The target is a rhodanese-like domain-containing protein from Actinomycetes.

Target sequence: MTFVGLEAWLDDARSGLLRQTPEQAAAAVGDGAVLVDIRPAWQRRTEGEIPGSVVVETNHIAWRLHPDSDARLTIARPGQPWIVVCSEGYTSSLVAAWLVALGLDATDLVGGFHAWQAAGLPTTRSTTEVERRVGSDEPVGRVTAAAH

Starting binder sequence: ESISERIQRELRFMFEDMEEGLDEEGRPEFRELVRRLSEEFPEDPAAFFRQIFAAAQRYRAEHGLFRPPRSQ

All structures and effects described here are computed predictions, not measurements, and real binding may differ.

## Mutant 1: M18T and R67V

With M18T and R67V, the binder is expected to bind far less tightly than the parent sequence, the best design so far. Met18, in the binder's first helix, normally rests against target Thr58 and Asn59 and hydrogen-bonds to Asn59 through its backbone, whereas binder Arg67 has no stable partner. Shortening residue 18 is thus the likelier cause, but the swaps are not separated and the mutant cannot be placed reliably on the target.

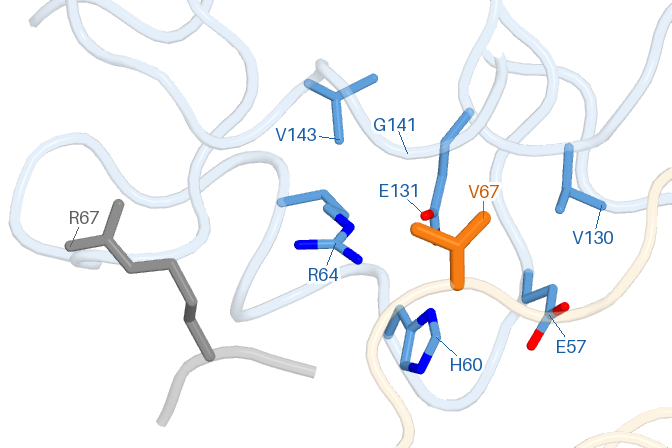
R67V overlaid on the parent's pose near target Glu57, His60 and Arg64, with the old side chain gray, the new one orange and target residues blue. Throughout, dashed lines are the polar contacts of just the one model drawn; some don't hold up in repeat predictions, and the text doesn't count them.

## Mutant 2: R6Y and M18S

Introduced together, R6Y and M18S are predicted to impair binding severely, and no dependable pose emerges. In the parent's first helix, Arg6 lies against target Tyr90. Serine probably cannot cover target Thr58 and Asn59 as Met18 does, although the tyrosine could also be responsible.

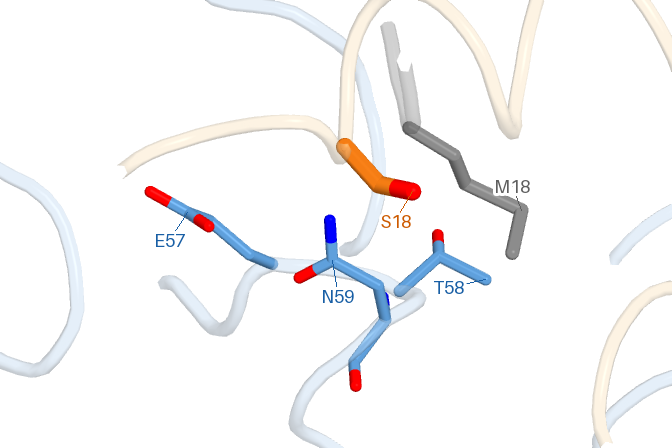
M18S overlaid on the parent's pose, beside target Glu57, Thr58 and Asn59.

## Mutant 3: Q8S

Q8S likely leaves complex formation unaffected, and the parent is retained. Gln8 of the binder's first helix leans on target Leu6, while the shorter serine only grazes Leu6 and Met1. That packing appears to contribute little.

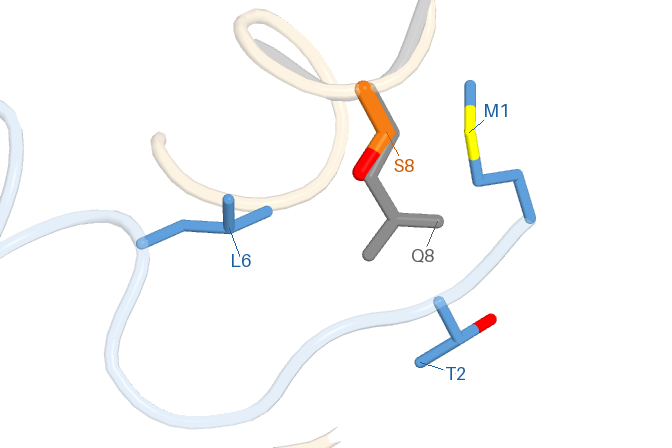
Q8S with target Met1, Thr2 and Leu6.

## Mutant 4: E10N and G21V

The predicted affinity of the E10N, G21V mutant sinks far below the parent's, and its pose is uncertain. Despite the like charge of nearby target Glu88, binder Glu10 hydrogen-bonds to Thr91 and to the backbone of Glu88, Tyr90 and Thr91. Backbone amides suit a carboxylate, and the shorter, neutral asparagine may be a poor substitute. Valine may also crowd the spot where binder Gly21 skims target Glu57 and Asn59.

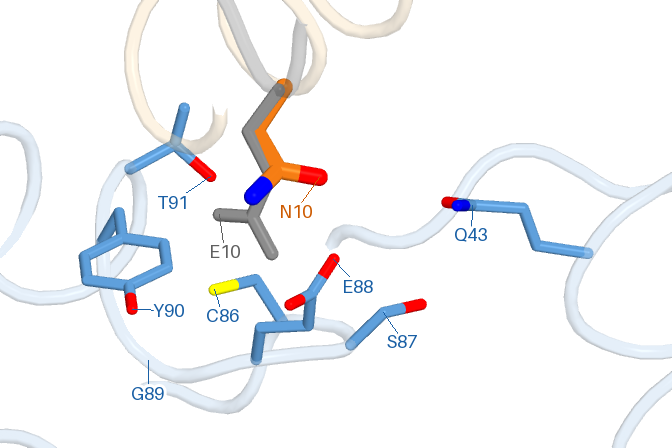
E10N overlaid on the parent's pose, beside target Glu88, Gly89, Tyr90 and Thr91.

## Mutant 5: D17N and F53Y

In the model, D17N with F53Y seems to hurt binding. Binder Asp17 lies against target Pro40, which asparagine only brushes. In the third helix, Tyr53 keeps the phenylalanine's contacts with target Thr58 and Trp98, reaches Asn59 and hydrogen-bonds to the Thr58 backbone. However, binder Glu10 loses its bonds to the Tyr90 and Thr91 backbone, and binder Leu11 leaves Thr91. Either swap might have unsettled the first helix.

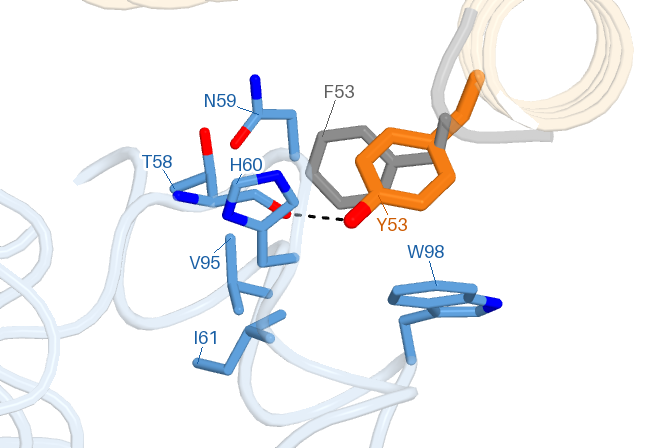
F53Y among target Thr58, Asn59, Val95 and Trp98.

## Mutant 6: F66L and P69A

With F66L and P69A, both in the fourth helix, the binder is expected to bind about as tightly as the parent, which stays in place. Leucine keeps the contacts of Phe66 with target His60 and Trp63 but gives up Arg64 and Ala71, while binder Arg60 gains Trp63. Residue 69 hardly meets the target in either form. A smaller hydrophobic group apparently suffices at 66.

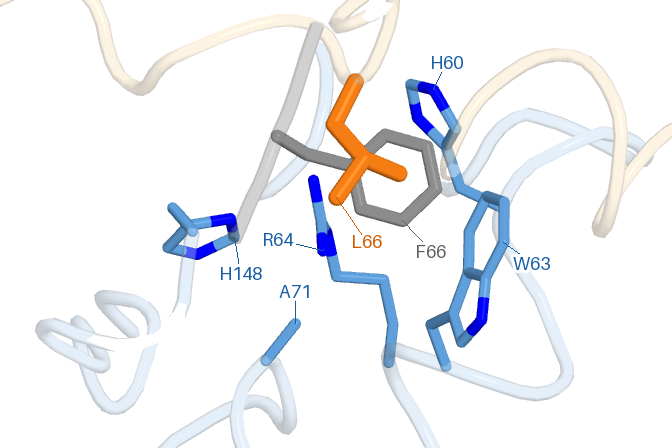
F66L with target His60, Trp63, Arg64 and Ala71.

## Mutant 7: E10Y

On its own, E10Y is predicted to impair binding severely, leaving no reliable pose. The damage can here be assigned to binder position 10. A bulky, neutral ring presumably cannot reproduce the glutamate's hydrogen bonds along target Glu88 to Thr91, a reading consistent with the earlier asparagine mutant.

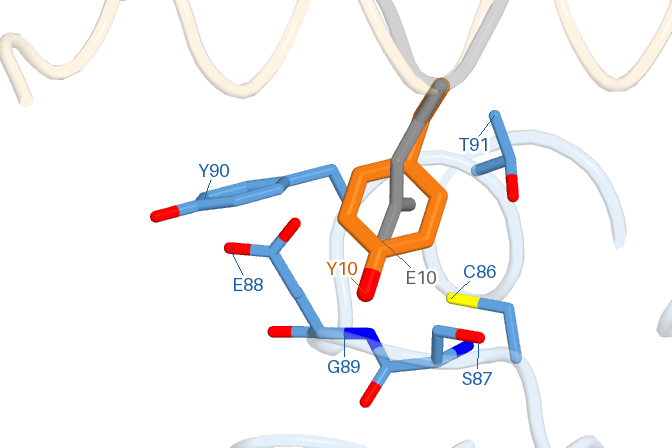
E10Y overlaid on the parent's pose, beside target residues Cys86 to Thr91.

## Mutant 8: F53W

F53W likely disfavors complex formation. Tryptophan meets the same target residues as phenylalanine, Thr58 and Trp98, and binder Gln57 even gains a hydrogen bond to the target's Asn59 backbone. The contacts do not explain the decline, though the site may accommodate a larger ring poorly.

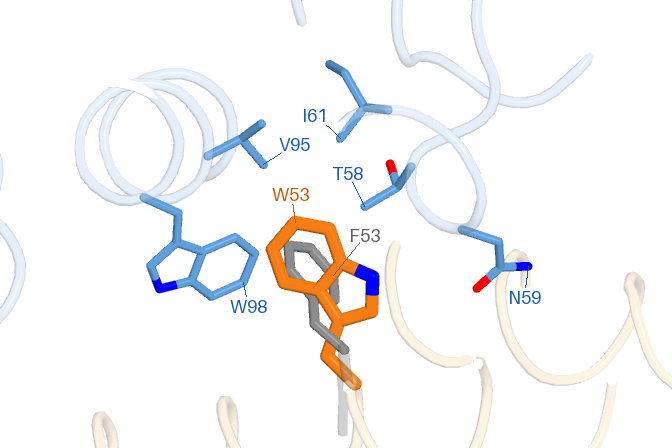
F53W among target Thr58, Ile61, Val95 and Trp98.

## Mutant 9: R67W

The R67W mutant's affinity probably stays level with that of the parent, and the swap is not adopted. Where the fourth helix's Arg67 has no lasting contact, tryptophan lies against target Arg64 and hydrogen-bonds to it through the binder backbone. Added contact at this edge evidently brings little.

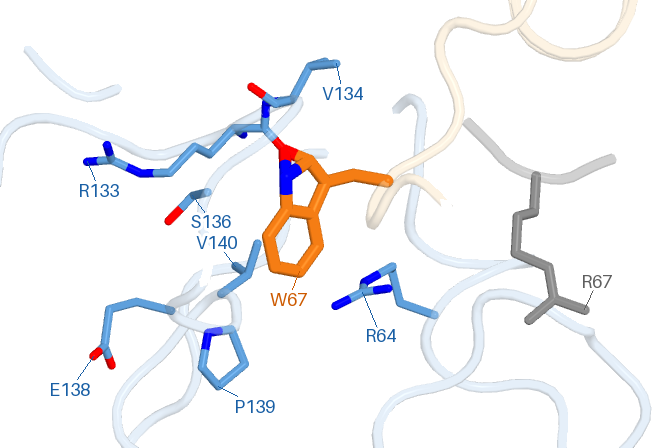
R67W near target Arg64, Arg133 and Val134, with the old binder overlaid on the new pose.

## Mutant 10: M18F and R58M

The pairing of M18F and R58M seems to hurt predicted binding. Binder residue 58 has no steady target contact before or after. Phe18 still covers target Thr58 and Asn59, but its backbone bond to Asn59 disappears. Binder Glu10 also loses its hold on target Glu88, and binder Leu11 trades Thr91 for Trp9. The rigid ring may displace the first helix, although R58M cannot be excluded.

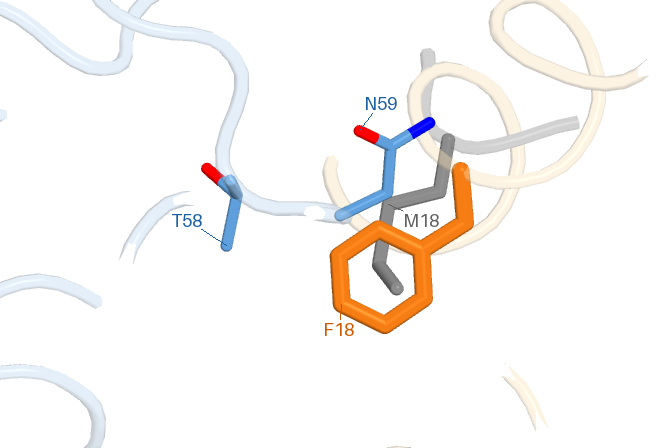
M18F against target Thr58 and Asn59.

## Mutant 11: P42A and P68E

With P42A and P68E, the binder is expected to bind more tightly, and this mutant becomes the parent sequence. In the loop before the third helix, Ala42 forms a backbone-to-backbone hydrogen bond with target Val4, where proline had no stable contact. Alanine supplies the amide hydrogen that proline lacks, which may explain the bond. Glu68 loses the proline's faint contacts with target Asp70 and Ala71, while binder Arg70 gains a salt bridge to target Glu57. Either swap could underlie the gain.

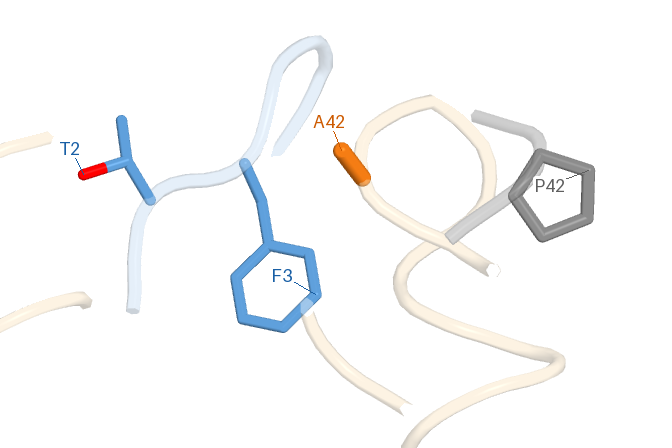
P42A near target Thr2 and Phe3, with the old binder overlaid on the new pose.

## Mutant 12: G21N

Introduced into this new parent, G21N greatly improves predicted binding and is carried forward. Glycine only skims target Glu57 and Asn59, whereas asparagine settles against Glu57. In the binder's third helix, Phe53 now reaches target Val95, and Gln57 meets His60 and hydrogen-bonds to the Thr58 backbone. A salt bridge from binder Arg6 to target Glu88 is lost. A polar side chain plausibly suits this polar loop, and replacing glycine may also steady the first helix.

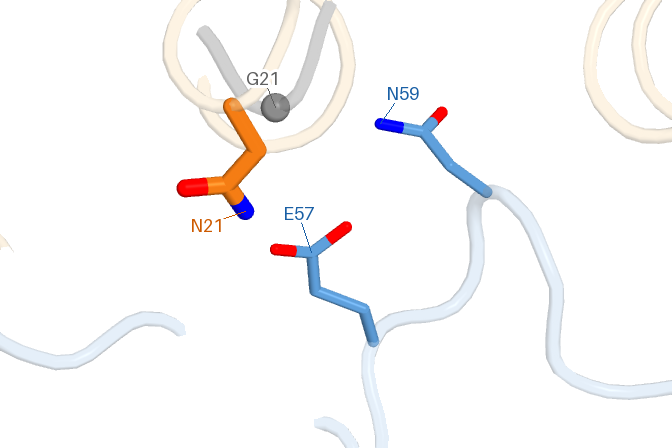
G21N beside target Glu57 and Asn59.

## Mutant 13: F49M and F53I

F49M with F53I likely disfavors complex formation strongly. Binder Phe49 spans target Trp9, Leu94, Val95 and Trp98, but methionine keeps only Trp9. Of the partners of Phe53, namely target Thr58, Val95 and Trp98, isoleucine keeps only Trp98. Binder Gln57 also lets go of target Thr58 and His60. Together, the swaps appear to leave this hydrophobic surface underfilled.

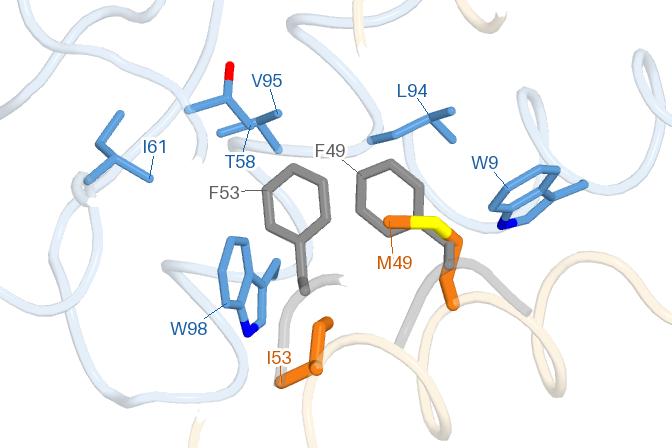
F49M and F53I among target Trp9, Thr58, Leu94, Val95 and Trp98.

## Mutant 14: Q8E and Q72P

The Q8E, Q72P mutant's affinity probably falls below the parent's. In the current parent, Gln8 hydrogen-bonds to the backbone of target Met1. Glutamate, which has no side-chain donor, loses that bond but stays against Leu6. Binder Ser4, Ser38 and Gln57 also lose contacts, while terminal residue 72 remains unengaged. Since serine was tolerated at 8 in an earlier parent, the new charge may matter more than the bond, though Q72P could contribute.

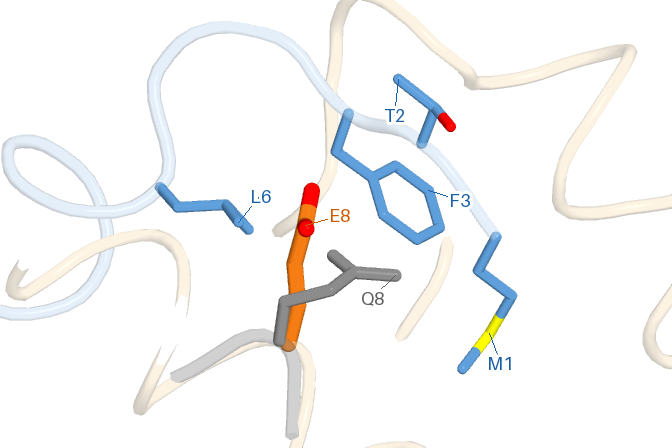
Q8E with target Met1, Thr2, Phe3 and Leu6.

## Mutant 15: P69F

P69F seems, in the prediction, to hurt binding. Binder Pro69 only brushes target Val130 and Arg142, whereas phenylalanine lies against Arg64, and the bridge from binder Arg6 to target Glu88 returns. These gains do not account for the decline; the swap may alter the fourth helix's local shape.

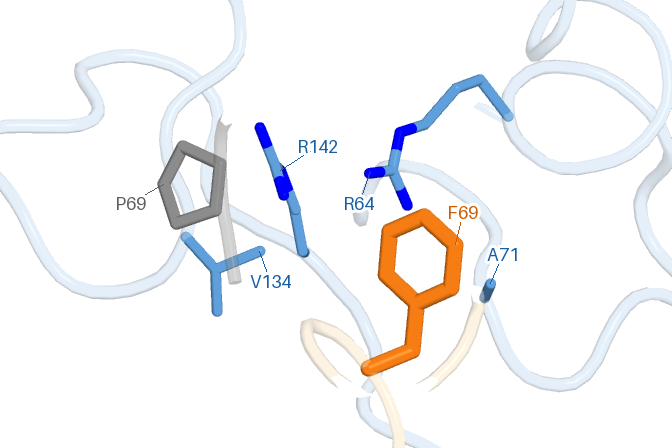
P69F near target Arg64, Ala71 and Arg142, with the old binder overlaid on the new pose.

## Mutant 16: F53M

With F53M, the binder is expected to bind more tightly, and the swap joins the parent sequence. Methionine holds target Thr58 and Trp98 but releases Val95, which binder Met14 takes up. Binder Ile3, Ser4 and Gln57 shed contacts with target Tyr90, Glu7 and Trp63, respectively. A flexible, unbranched chain may fit here better than an aromatic ring or branched isoleucine, although tyrosine and isoleucine were only tried alongside other swaps.

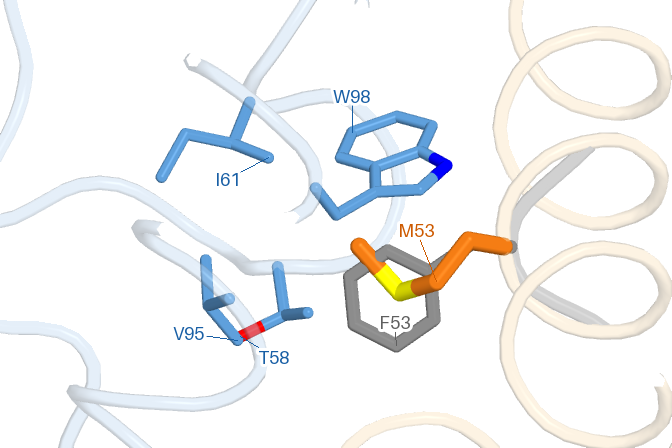
F53M among target Thr58, Ile61, Val95 and Trp98.

## Mutant 17: F41V

When introduced into this binder, F41V is predicted to impair binding. Phe41, in the second helix, only grazes target Phe3, and valine has no steady target contact. Although some contacts form elsewhere, the backbone bonds from binder Ala42 to target Val4 and from binder Gln57 to target Asn59 vanish, and binder Met14 leaves Val95. The ring may support the binder's own fold and position the neighbouring loop.

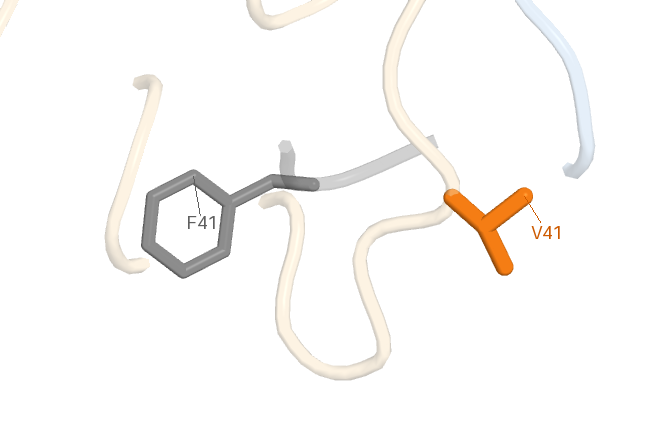
F41V with the old binder overlaid on the new pose and no target residue near enough to be drawn.

## What the target wants from a binder

The best design is mutant 16, which carries G21N, P42A, F53M and P68E. Its modelled interface is confident, and it is predicted to bind far better than the starting binder.

Final binder sequence: ESISERIQRELRFMFEDMEENLDEEGRPEFRELVRRLSEEFAEDPAAFFRQIMAAAQRYRAEHGLFREPRSQ

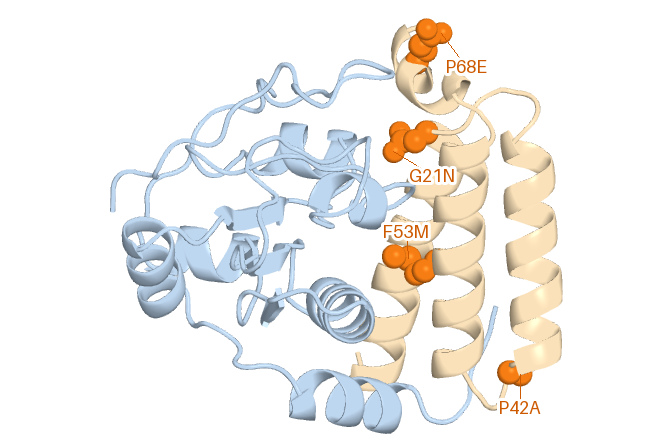
The final complex, with the target pale blue, the binder pale orange and side chains that differ from the start as orange spheres.

The predictions favor a well-fitted hydrophobic centre. Binder Phe49 covers target Trp9, Leu94, Val95 and Trp98, assisted by Leu11, Met14 and Met53. Position 53 does best with flexible methionine and worse with a ring larger than phenylalanine.

Along the target loop from Glu57 to His60, the models favor asparagine at binder position 21, together with the hydrogen bonds of binder Gln57 and the salt bridge of binder Arg60. Met18 seems worth keeping, as every mutant replacing it fares worse, though always with a second swap. Glu10 also resisted replacement in the starting binder, even though its hydrogen bonds are absent from the final model. Near the target's amino terminus, the favored arrangement is Phe41 followed by Ala42, whose backbone pairs with target Val4.

The predictions argue against shrinking positions 49 and 53 together, placing tyrosine at 10 or valine at 41 and, less certainly, adding a negative charge at 8. Aromatic residues at 67 or 69 add contact with target Arg64 but no predicted benefit.